# What a Bacteriocin-Protection Protein Asks of a Minibinder

The target is a bacteriocin-protection protein from Bacteroidota; the sequence shown may be one domain of it.

Target sequence: MEEGGMQTAGLQAIARAKAEGLWDFMEDVDNLVIPEDLAQALAGNQEARLFFEGINASSKRFVLRWIKLAKTAETRQSRIEKIVALSAEGKKLPGS

Starting minibinder: DKREELRDLVEFAREISELIAFGAALKKYDLKRAKRLFQEHIDLVASIREEAEDDDDDEFDEDLNAADKIASAGYKAVFKQ

Computed backbone of the complex, before any changes:
Amino acid sequence: MEEGGMQTAGLQAIARAKAEGLWDFMEDVDNLVIPEDLAQALAGNQEARLFFEGINASSKRFVLRWIKLAKTAETRQSRIEKIVALSAEGKKLPGS
Amino acid sequence: DKREELRDLVEFAREISELIAFGAALKKYDLKRAKRLFQEHIDLVASIREEAEDDDDDEFDEDLNAADKIASAGYKAVFKQ
Repeated sequence: MEEGGMQTAGLQAIARAKAEGLWDFMEDVDNLVIPEDLAQALAGNQEARLFFEGINASSKRFVLRWIKLAKTAETRQSRIEKIVALSAEGKKLPGS
Repeated sequence: DKREELRDLVEFAREISELIAFGAALKKYDLKRAKRLFQEHIDLVASIREEAEDDDDDEFDEDLNAADKIASAGYKAVFKQ
């Protein structure tokens, strides 16, 4: 992908494909769709579930995006566990 | 560990800034989504700095400044198109 004039067009096509995937990938977050693994974790702790369901849309979207952007299953699970723990204490993720 | 949580949030801020830049660069954006991402970035960075300032800690400043530049440039590009 580093050859002359075709290289620039090829790099932009790759960047565009990534950006399009990331933008489409975020639609469920924007629509506040709770993924099944988070829903199951919240179902196991009623106080956490009630708190999370009660926070406003922008705070929910922030948390959902954070979980969605995790690059590994281990990181994703760790982020879910942190949200459940914070929600059980009546606390939001910083910045949300 | 508070510092590990802050490092994770700094990475999150960088990821948001890249989403803004990619959407703007390809002229494929939902204006509502771009505004949401920029607001989330701004709020997140402010929260990280507030937590670090309470401990008189500037460990994250370089990374946060870089992410701010990327997000701001991408956001401006959205509105200049």

None of the binders described here was made or tested: their structures, and every effect on binding, are computed predictions.

## 1. L19G with D43E

The first round changed two binder residues of the starting design, the first incumbent: L19G in helix 1 and D43E in helix 2. Together they were predicted to be strongly deleterious, so the incumbent stayed. Leu19 had packed against the target's Leu22, while Asp43 only grazed the target's Gly95. The double variant gave no reliable interface to inspect. Glycine has no side chain to offer Leu22, which probably hurt, but the pair was never separated, so D43E may have contributed.

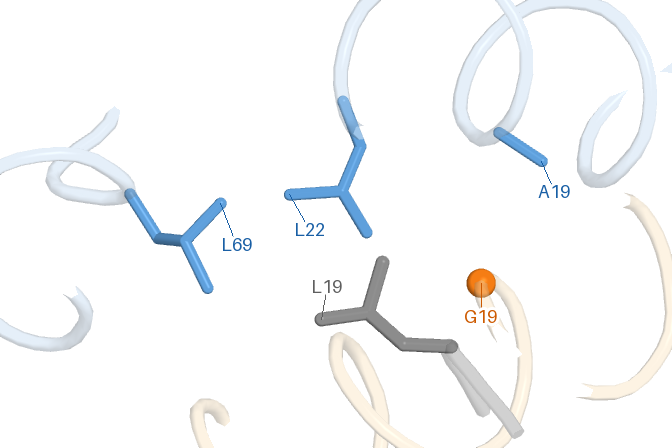
Close-up of L19G, with target residues Ala19, Leu22 and Leu69; the old side chain is gray, the new one orange and the target's residues blue. These views use one predicted model apiece and draw its polar contacts as dashes; the text goes by what most predictions agree on, which may be fewer bonds.

## 2. R33Q

In this round the binder's Arg33, in helix 2, became glutamine. The substitution was predicted to be neutral, and the incumbent was kept. Arg33 had hydrogen-bonded to the backbone of the target's Trp23, packed on that residue, and formed a salt bridge with the target's Asp30. Gln33 still packed on Trp23 and hydrogen-bonded to both Trp23 and Asp30. Polar contacts seem to have made up for the lost charge here.

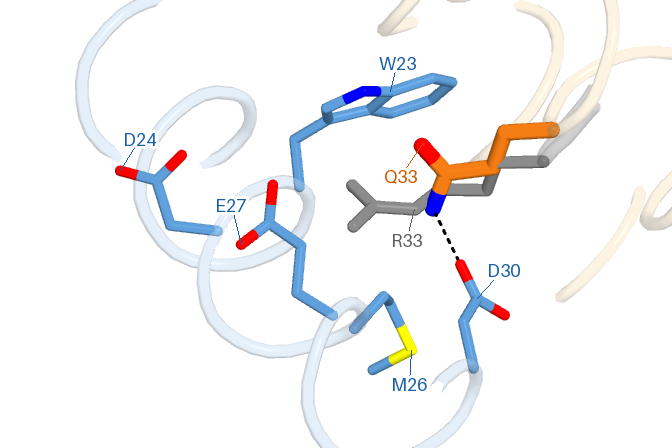
Close-up of R33Q, with target residues Trp23, Asp24, Met26, Glu27 and Asp30.

## 3. L44D

Leu44, in the binder's helix 2, was replaced by aspartate. Predicted affinity decreased sharply, and the incumbent did not change. The leucine had packed on the target's Phe62; with aspartate, the binder could no longer be placed with confidence. A small, charged side chain is probably a poor partner for the aromatic Phe62.

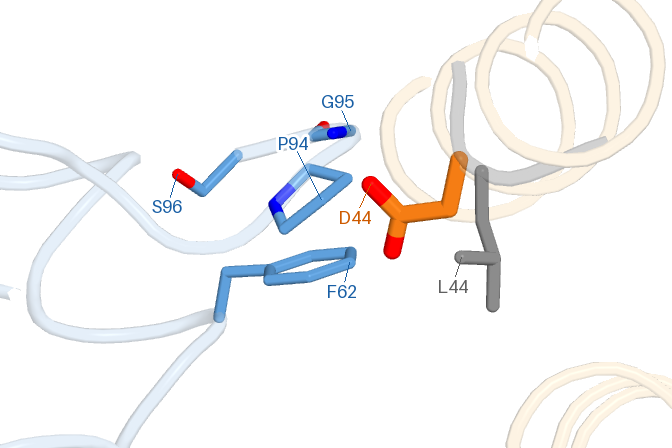
Close-up of L44D, laid onto the earlier design's pose, with target residues Phe62, Pro94, Gly95 and Ser96.

## 4. A34P with L44T

Two helix 2 substitutions were made together: A34P and L44T. The combination was predicted to be strongly deleterious and was not carried forward. Ala34 had no steady contact with the target, whereas Leu44 packed on the target's Phe62. No trustworthy arrangement emerged for the variant. Proline commonly disrupts helices, so A34P is a likely culprit, but the round cannot divide the blame between it and the smaller, more polar Thr44.

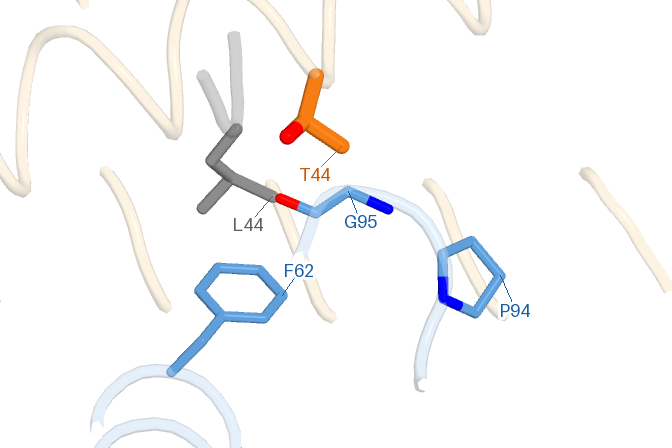
Close-up of L44T, with target residues Phe62, Pro94 and Gly95.

## 5. L44H

Position 44 of the binder was changed again, this time from leucine to histidine. The substitution was predicted to be beneficial, and the design carrying His44 became the incumbent. Where Leu44 had packed only on the target's Phe62, His44 packed on Phe62, Ser58 and Ser96. It also hydrogen-bonded to Ser58 and to the backbone of Ser58 and Gly95. Histidine is both aromatic and polar, which plausibly suits a patch where Phe62 lies beside polar groups. Other contacts shifted too: the binder's Leu9 gained packing on Phe62, while its Glu40 lost it.

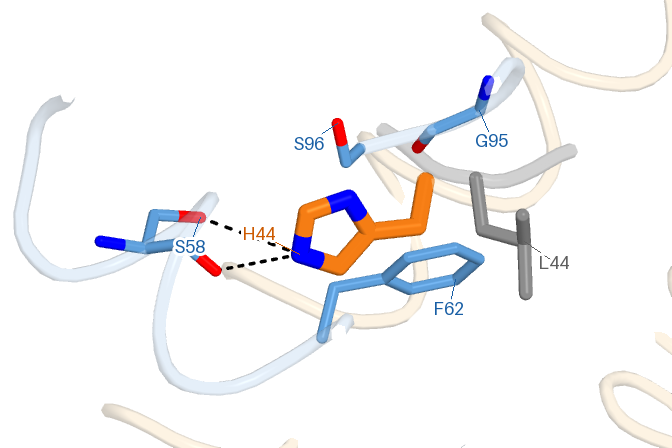
Close-up of L44H, the old binder laid onto the new pose, with target residues Ser58, Phe62, Gly95 and Ser96.

## 6. R33L

Arg33 of the binder was next changed to leucine. This was predicted to be strongly deleterious, leaving the His44 design in place. Arg33 had been hydrogen-bonded to the backbone of the target's Trp23, packed on Trp23 and Asp30, and paired with Asp30 in a salt bridge. With leucine, no dependable interface was predicted. Leucine can offer neither charge nor hydrogen bonds to Asp30, a likely reason it fared so much worse than glutamine had in the starting design.

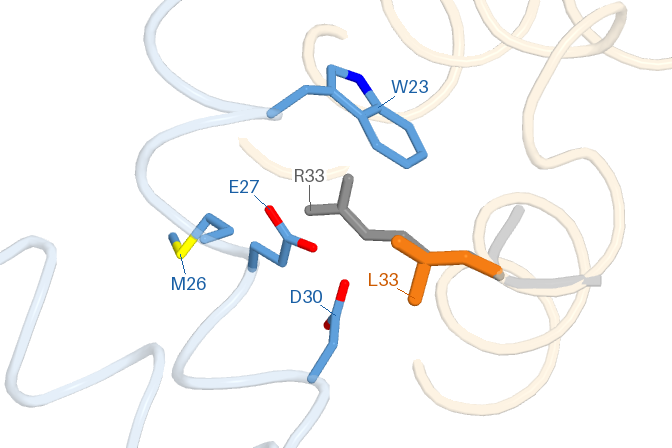
Close-up of R33L, laid onto the earlier design's pose, with target residues Trp23, Met26, Glu27 and Asp30.

## 7. K28R

Lys28, in the binder's loop, was replaced by arginine. Despite the similarity of the two residues, predicted affinity decreased greatly, and the incumbent held. Lys28 had packed on the target's Glu20 and formed a salt bridge with it. Arginine keeps the positive charge, yet the variant's placement became unreliable. The contacts do not explain why.

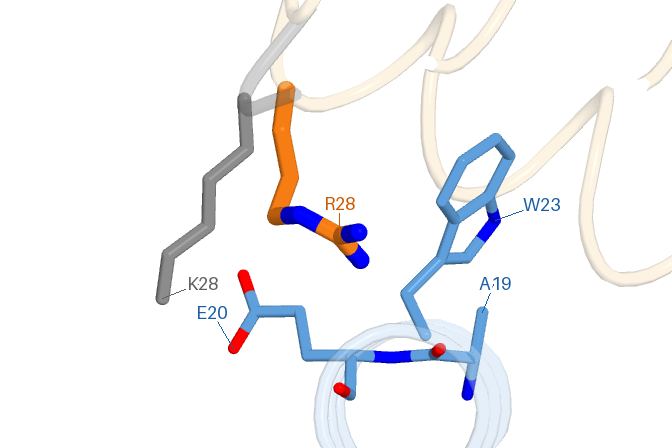
Close-up of K28R, laid onto the earlier design's pose, with target residues Ala19, Glu20 and Trp23.

## 8. E15Q with L37Y

This round paired E15Q in the binder's helix 1 with L37Y in its helix 2. The two together were predicted to be strongly deleterious, so neither was adopted. Glu15 had formed a salt bridge with the target's Lys71; Gln15 packed on Leu69 instead. Leu37 had packed on the target's Trp23 and Arg65, whereas Tyr37 touched Met26 and Arg65. The binder's Glu5 also lost its packing on Pro94. Losing the charge pair with Lys71 may have mattered, but so may the bulkier Tyr37.

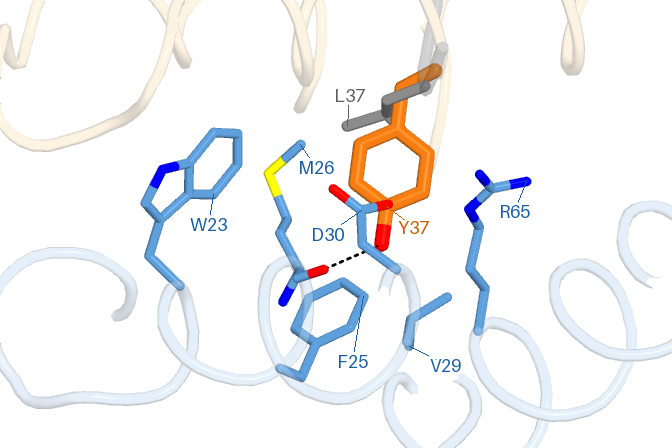
Close-up of L37Y, with target residues Trp23, Phe25, Met26, Val29, Asp30 and Arg65.

## 9. E40Q

Glu40, in the binder's helix 2, became glutamine. The change was predicted to be strongly deleterious, and the incumbent was retained. Glu40 had packed on the target's Ser58 and formed salt bridges with Arg61 and Arg65. Its replacement left no confident interface. Glutamine is close to glutamate in size but uncharged, which suggests that negative charge beside the two arginines was what counted.

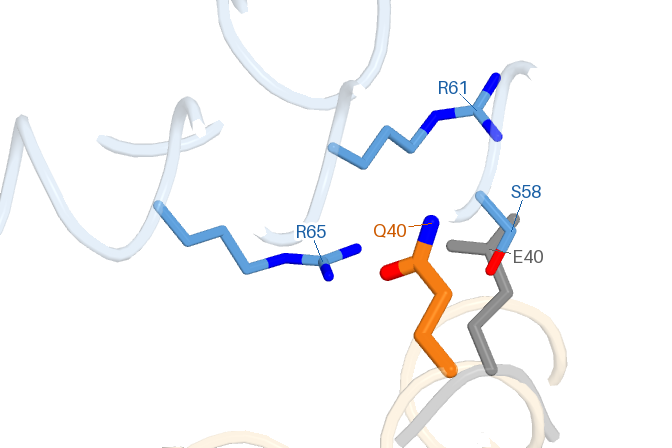
Close-up of E40Q, laid onto the earlier design's pose, with target residues Ser58, Arg61 and Arg65.

## 10. F22H

Here the binder's Phe22, in helix 1, was changed to histidine. Predicted affinity decreased markedly, so phenylalanine stayed. It had packed on the target's Ala15 and Ala19, and the variant could not be positioned reliably. Histidine, though aromatic, is more polar, and probably a worse match for these two small, apolar residues.

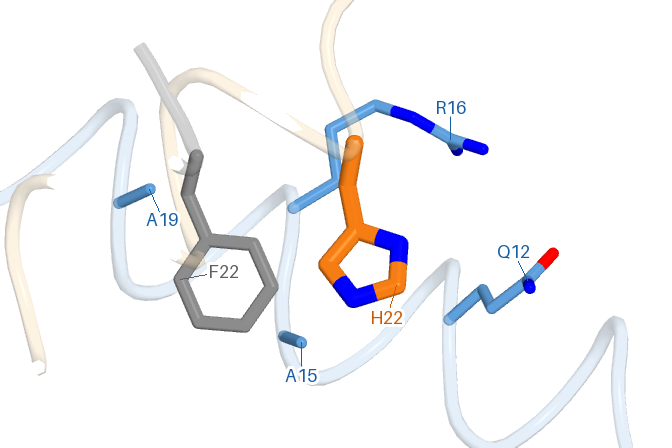
Close-up of F22H, laid onto the earlier design's pose, with target residues Gln12, Ala15, Arg16 and Ala19.

## 11. F12Y with I48L

Two substitutions were tried at once: F12Y in the binder's helix 1 and I48L in its helix 2. The pair was predicted to be beneficial, and both entered the new incumbent. Tyr12 kept all the packing of Phe12, on the target's Phe62, Arg65, Trp66 and Leu69, and added a hydrogen bond to the backbone of Trp66. Ile48 had only brushed Phe62 and Gly95, while Leu48 packed on Pro94 and Gly95. Either gain could account for the improvement. It came even though the binder's Leu37 lost its packing on Arg65 and Glu40 its salt bridge there.

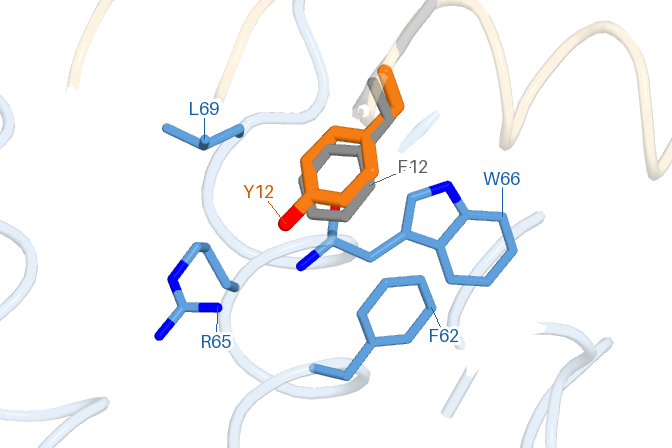
Close-up of F12Y, with target residues Phe62, Arg65, Trp66 and Leu69.

## 12. L19F with H44Y

The next pair was L19F in the binder's helix 1 and H44Y in its helix 2. Together they were predicted to be strongly deleterious, and the incumbent kept Leu19 and His44. Leu19 had packed on the target's Leu22. His44 had packed on Ser58, Phe62 and Ser96, with hydrogen bonds to Ser58 and to the backbone of Ser58 and Gly95. No credible pose remained to show what replaced these contacts. Both new side chains are larger, so crowding is possible at either site, but the round does not say which.

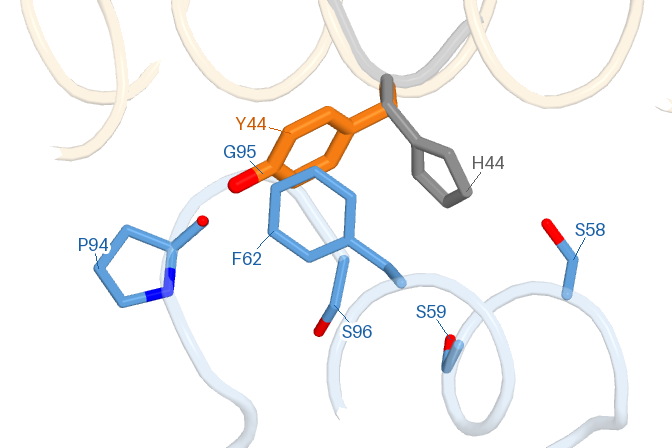
Close-up of H44Y, laid onto the earlier design's pose, with target residues Ser58, Ser59, Phe62, Pro94, Gly95 and Ser96.

## 13. A34D

Ala34, in the binder's helix 2, was replaced by aspartate. The substitution was predicted to be strongly deleterious and was dropped. Both alanine and aspartate packed on the target's Trp23, but the whole pose shifted. The binder's Lys28 lost its packing on Glu20, Tyr29 its packing on Trp23, and His44 its hydrogen bond to the backbone of Ser58, although Glu40 regained a salt bridge with Arg65. A charged group against the large aromatic Trp23 is a plausible cause.

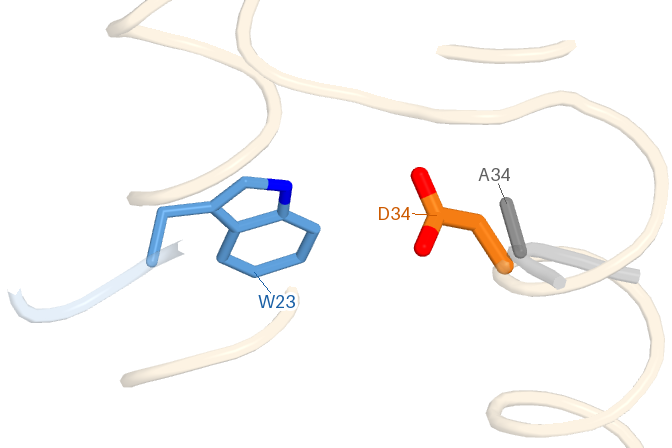
Close-up of A34D, with target residue Trp23.

## 14. Y29F

Tyr29, in the binder's loop, became phenylalanine, a change that removes only a hydroxyl group. It was predicted to be beneficial, and Phe29 joined the incumbent. Tyr29 had packed on the target's Trp23 and hydrogen-bonded to its backbone; Phe29 kept the packing but not the hydrogen bond. The binder's Lys28 also lost its packing on Glu20. Counting contacts would not predict a gain. Perhaps the less polar ring simply suits the neighborhood of Trp23 better.

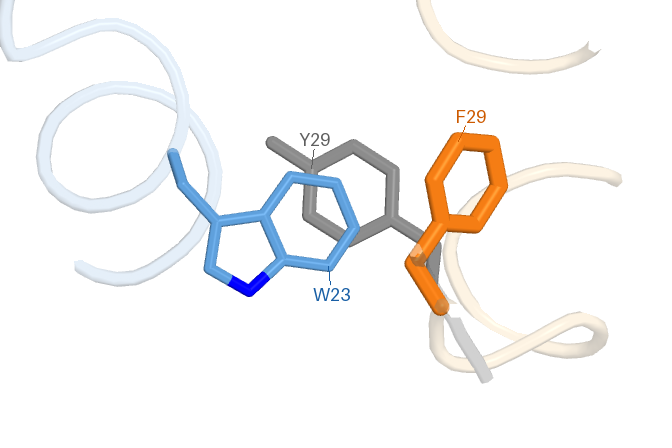
Close-up of Y29F, the old binder laid onto the new pose, with target residue Trp23.

## 15. E18F with K27H

This round combined E18F in the binder's helix 1 with K27H in its loop. The double substitution was predicted to be strongly deleterious, and the incumbent was unchanged. Neither Glu18 nor Lys27 had a steady contact with the target, so no lost interaction explains the result. The variant itself had no dependable pose, and the pair alone cannot show which change did the harm.

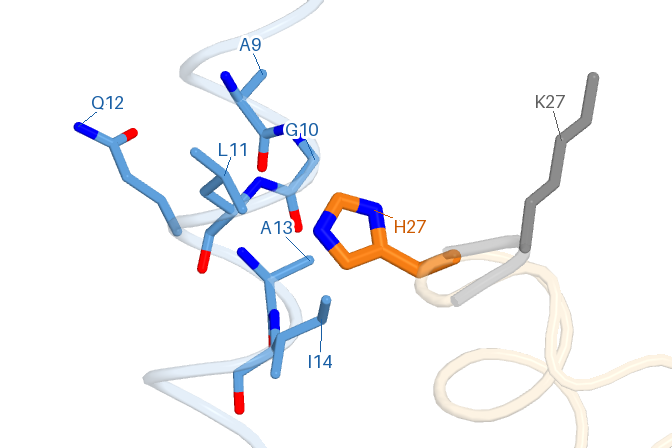
Close-up of K27H, laid onto the earlier design's pose, with target residues Ala9, Gly10, Leu11, Gln12, Ala13 and Ile14.

## 16. E18F

The binder's E18F was then tested without its former partner. On its own it was still predicted to be strongly deleterious, so Glu18 remained. This shows that E18F is enough to spoil the design, while the effect of K27H remains unknown. Glu18 had no steady contact with the target, and the contacts offer no explanation. Swapping a charged residue for a large apolar one may have disturbed the binder itself.

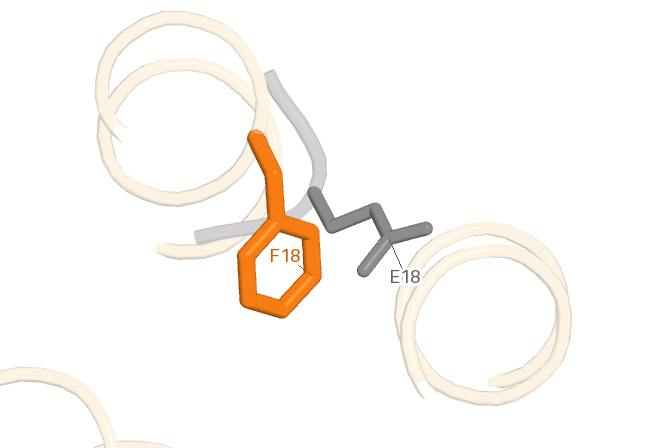
Close-up of E18F, where no target residue is close enough to be drawn.

## 17. H41N

His41, in the binder's helix 2, was changed to asparagine. Predicted affinity decreased strongly, and the incumbent stood. Neither residue had a steady contact with the target. The only recorded loss was elsewhere, where the binder's Arg36 no longer packed on the target's Arg61. That seems too little to explain so large an effect, and the cause remains open.

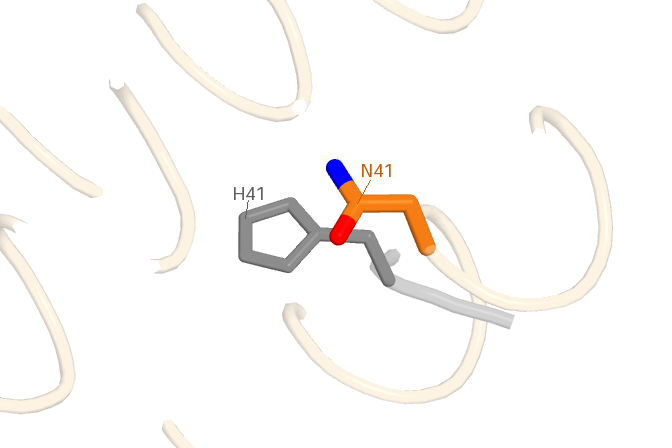
Close-up of H41N, where no target residue is close enough to be drawn.

## 18. E5K with R36Y

Two charged binder residues were substituted together: E5K in helix 1 and R36Y in helix 2. The pair was predicted to be strongly deleterious and was rejected. Glu5 had formed a salt bridge with the target's Lys82 and packed on Pro94. Arg36 had formed one with Asp30 and packed on Arg61, despite the like charge there. No reliable interface survived. Lysine would face Lys82 with the same charge, and tyrosine cannot pair ionically with Asp30; either loss could be responsible.

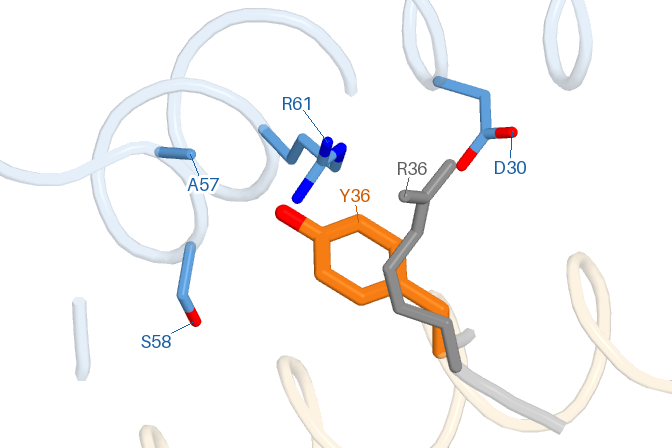
Close-up of R36Y, laid onto the earlier design's pose, with target residues Asp30, Ala57, Ser58 and Arg61.

## The best design

The last incumbent was the best overall. It carries L44H, F12Y, I48L and Y29F, and its predicted affinity is far higher than that of the starting design.

Final minibinder: DKREELRDLVEYAREISELIAFGAALKKFDLKRAKRLFQEHIDHVASLREEAEDDDDDEFDEDLNAADKIASAGYKAVFKQ

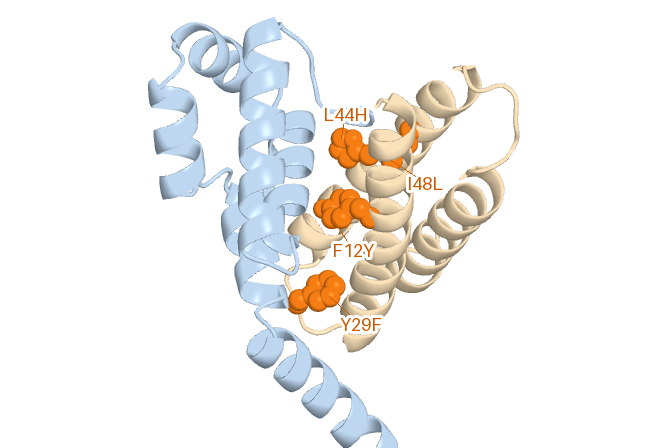
The whole final complex, with the target pale blue, the binder pale orange and the side chains that differ from the start shown as orange spheres.

## What this target wants from a binder

The predictions favor a binder that combines an apolar core with well-placed charges. In helix 1, position 12 calls for a large aromatic residue to cover the target's Phe62, Arg65, Trp66 and Leu69. Tyrosine looks promising there, though it was tested only alongside I48L. Position 22 favors phenylalanine over histidine beside Ala15 and Ala19. Leu19 is best kept against Leu22, with the caution that both of its replacements were tested in pairs.

In helix 2, position 44 rewards a side chain that can both pack on Phe62 and hydrogen-bond near Ser58 and Gly95. Histidine did so, while aspartate failed alone and threonine and tyrosine failed in company. Leucine at position 48 is a reasonable choice near Gly95, again with shared credit. In the loop, phenylalanine at position 29 is favored against Trp23.

Charge should follow the target's own. Glu40 belongs near Arg61, and its uncharged counterpart fared badly. Position 33 needs a polar partner for Asp30: arginine served throughout, glutamine matched it in the starting design, and leucine failed. Keeping Glu5 near Lys82, Glu15 near Lys71 and Arg36 near Asp30 is sensible, though these were tested only in pairs.

What to avoid is equally instructive. Aspartate at position 34, beside Trp23, is disfavored. So are E18F, H41N and K28R, for which the contacts give no clear reason. Residues that barely meet the target, and swaps that look conservative, still deserve caution.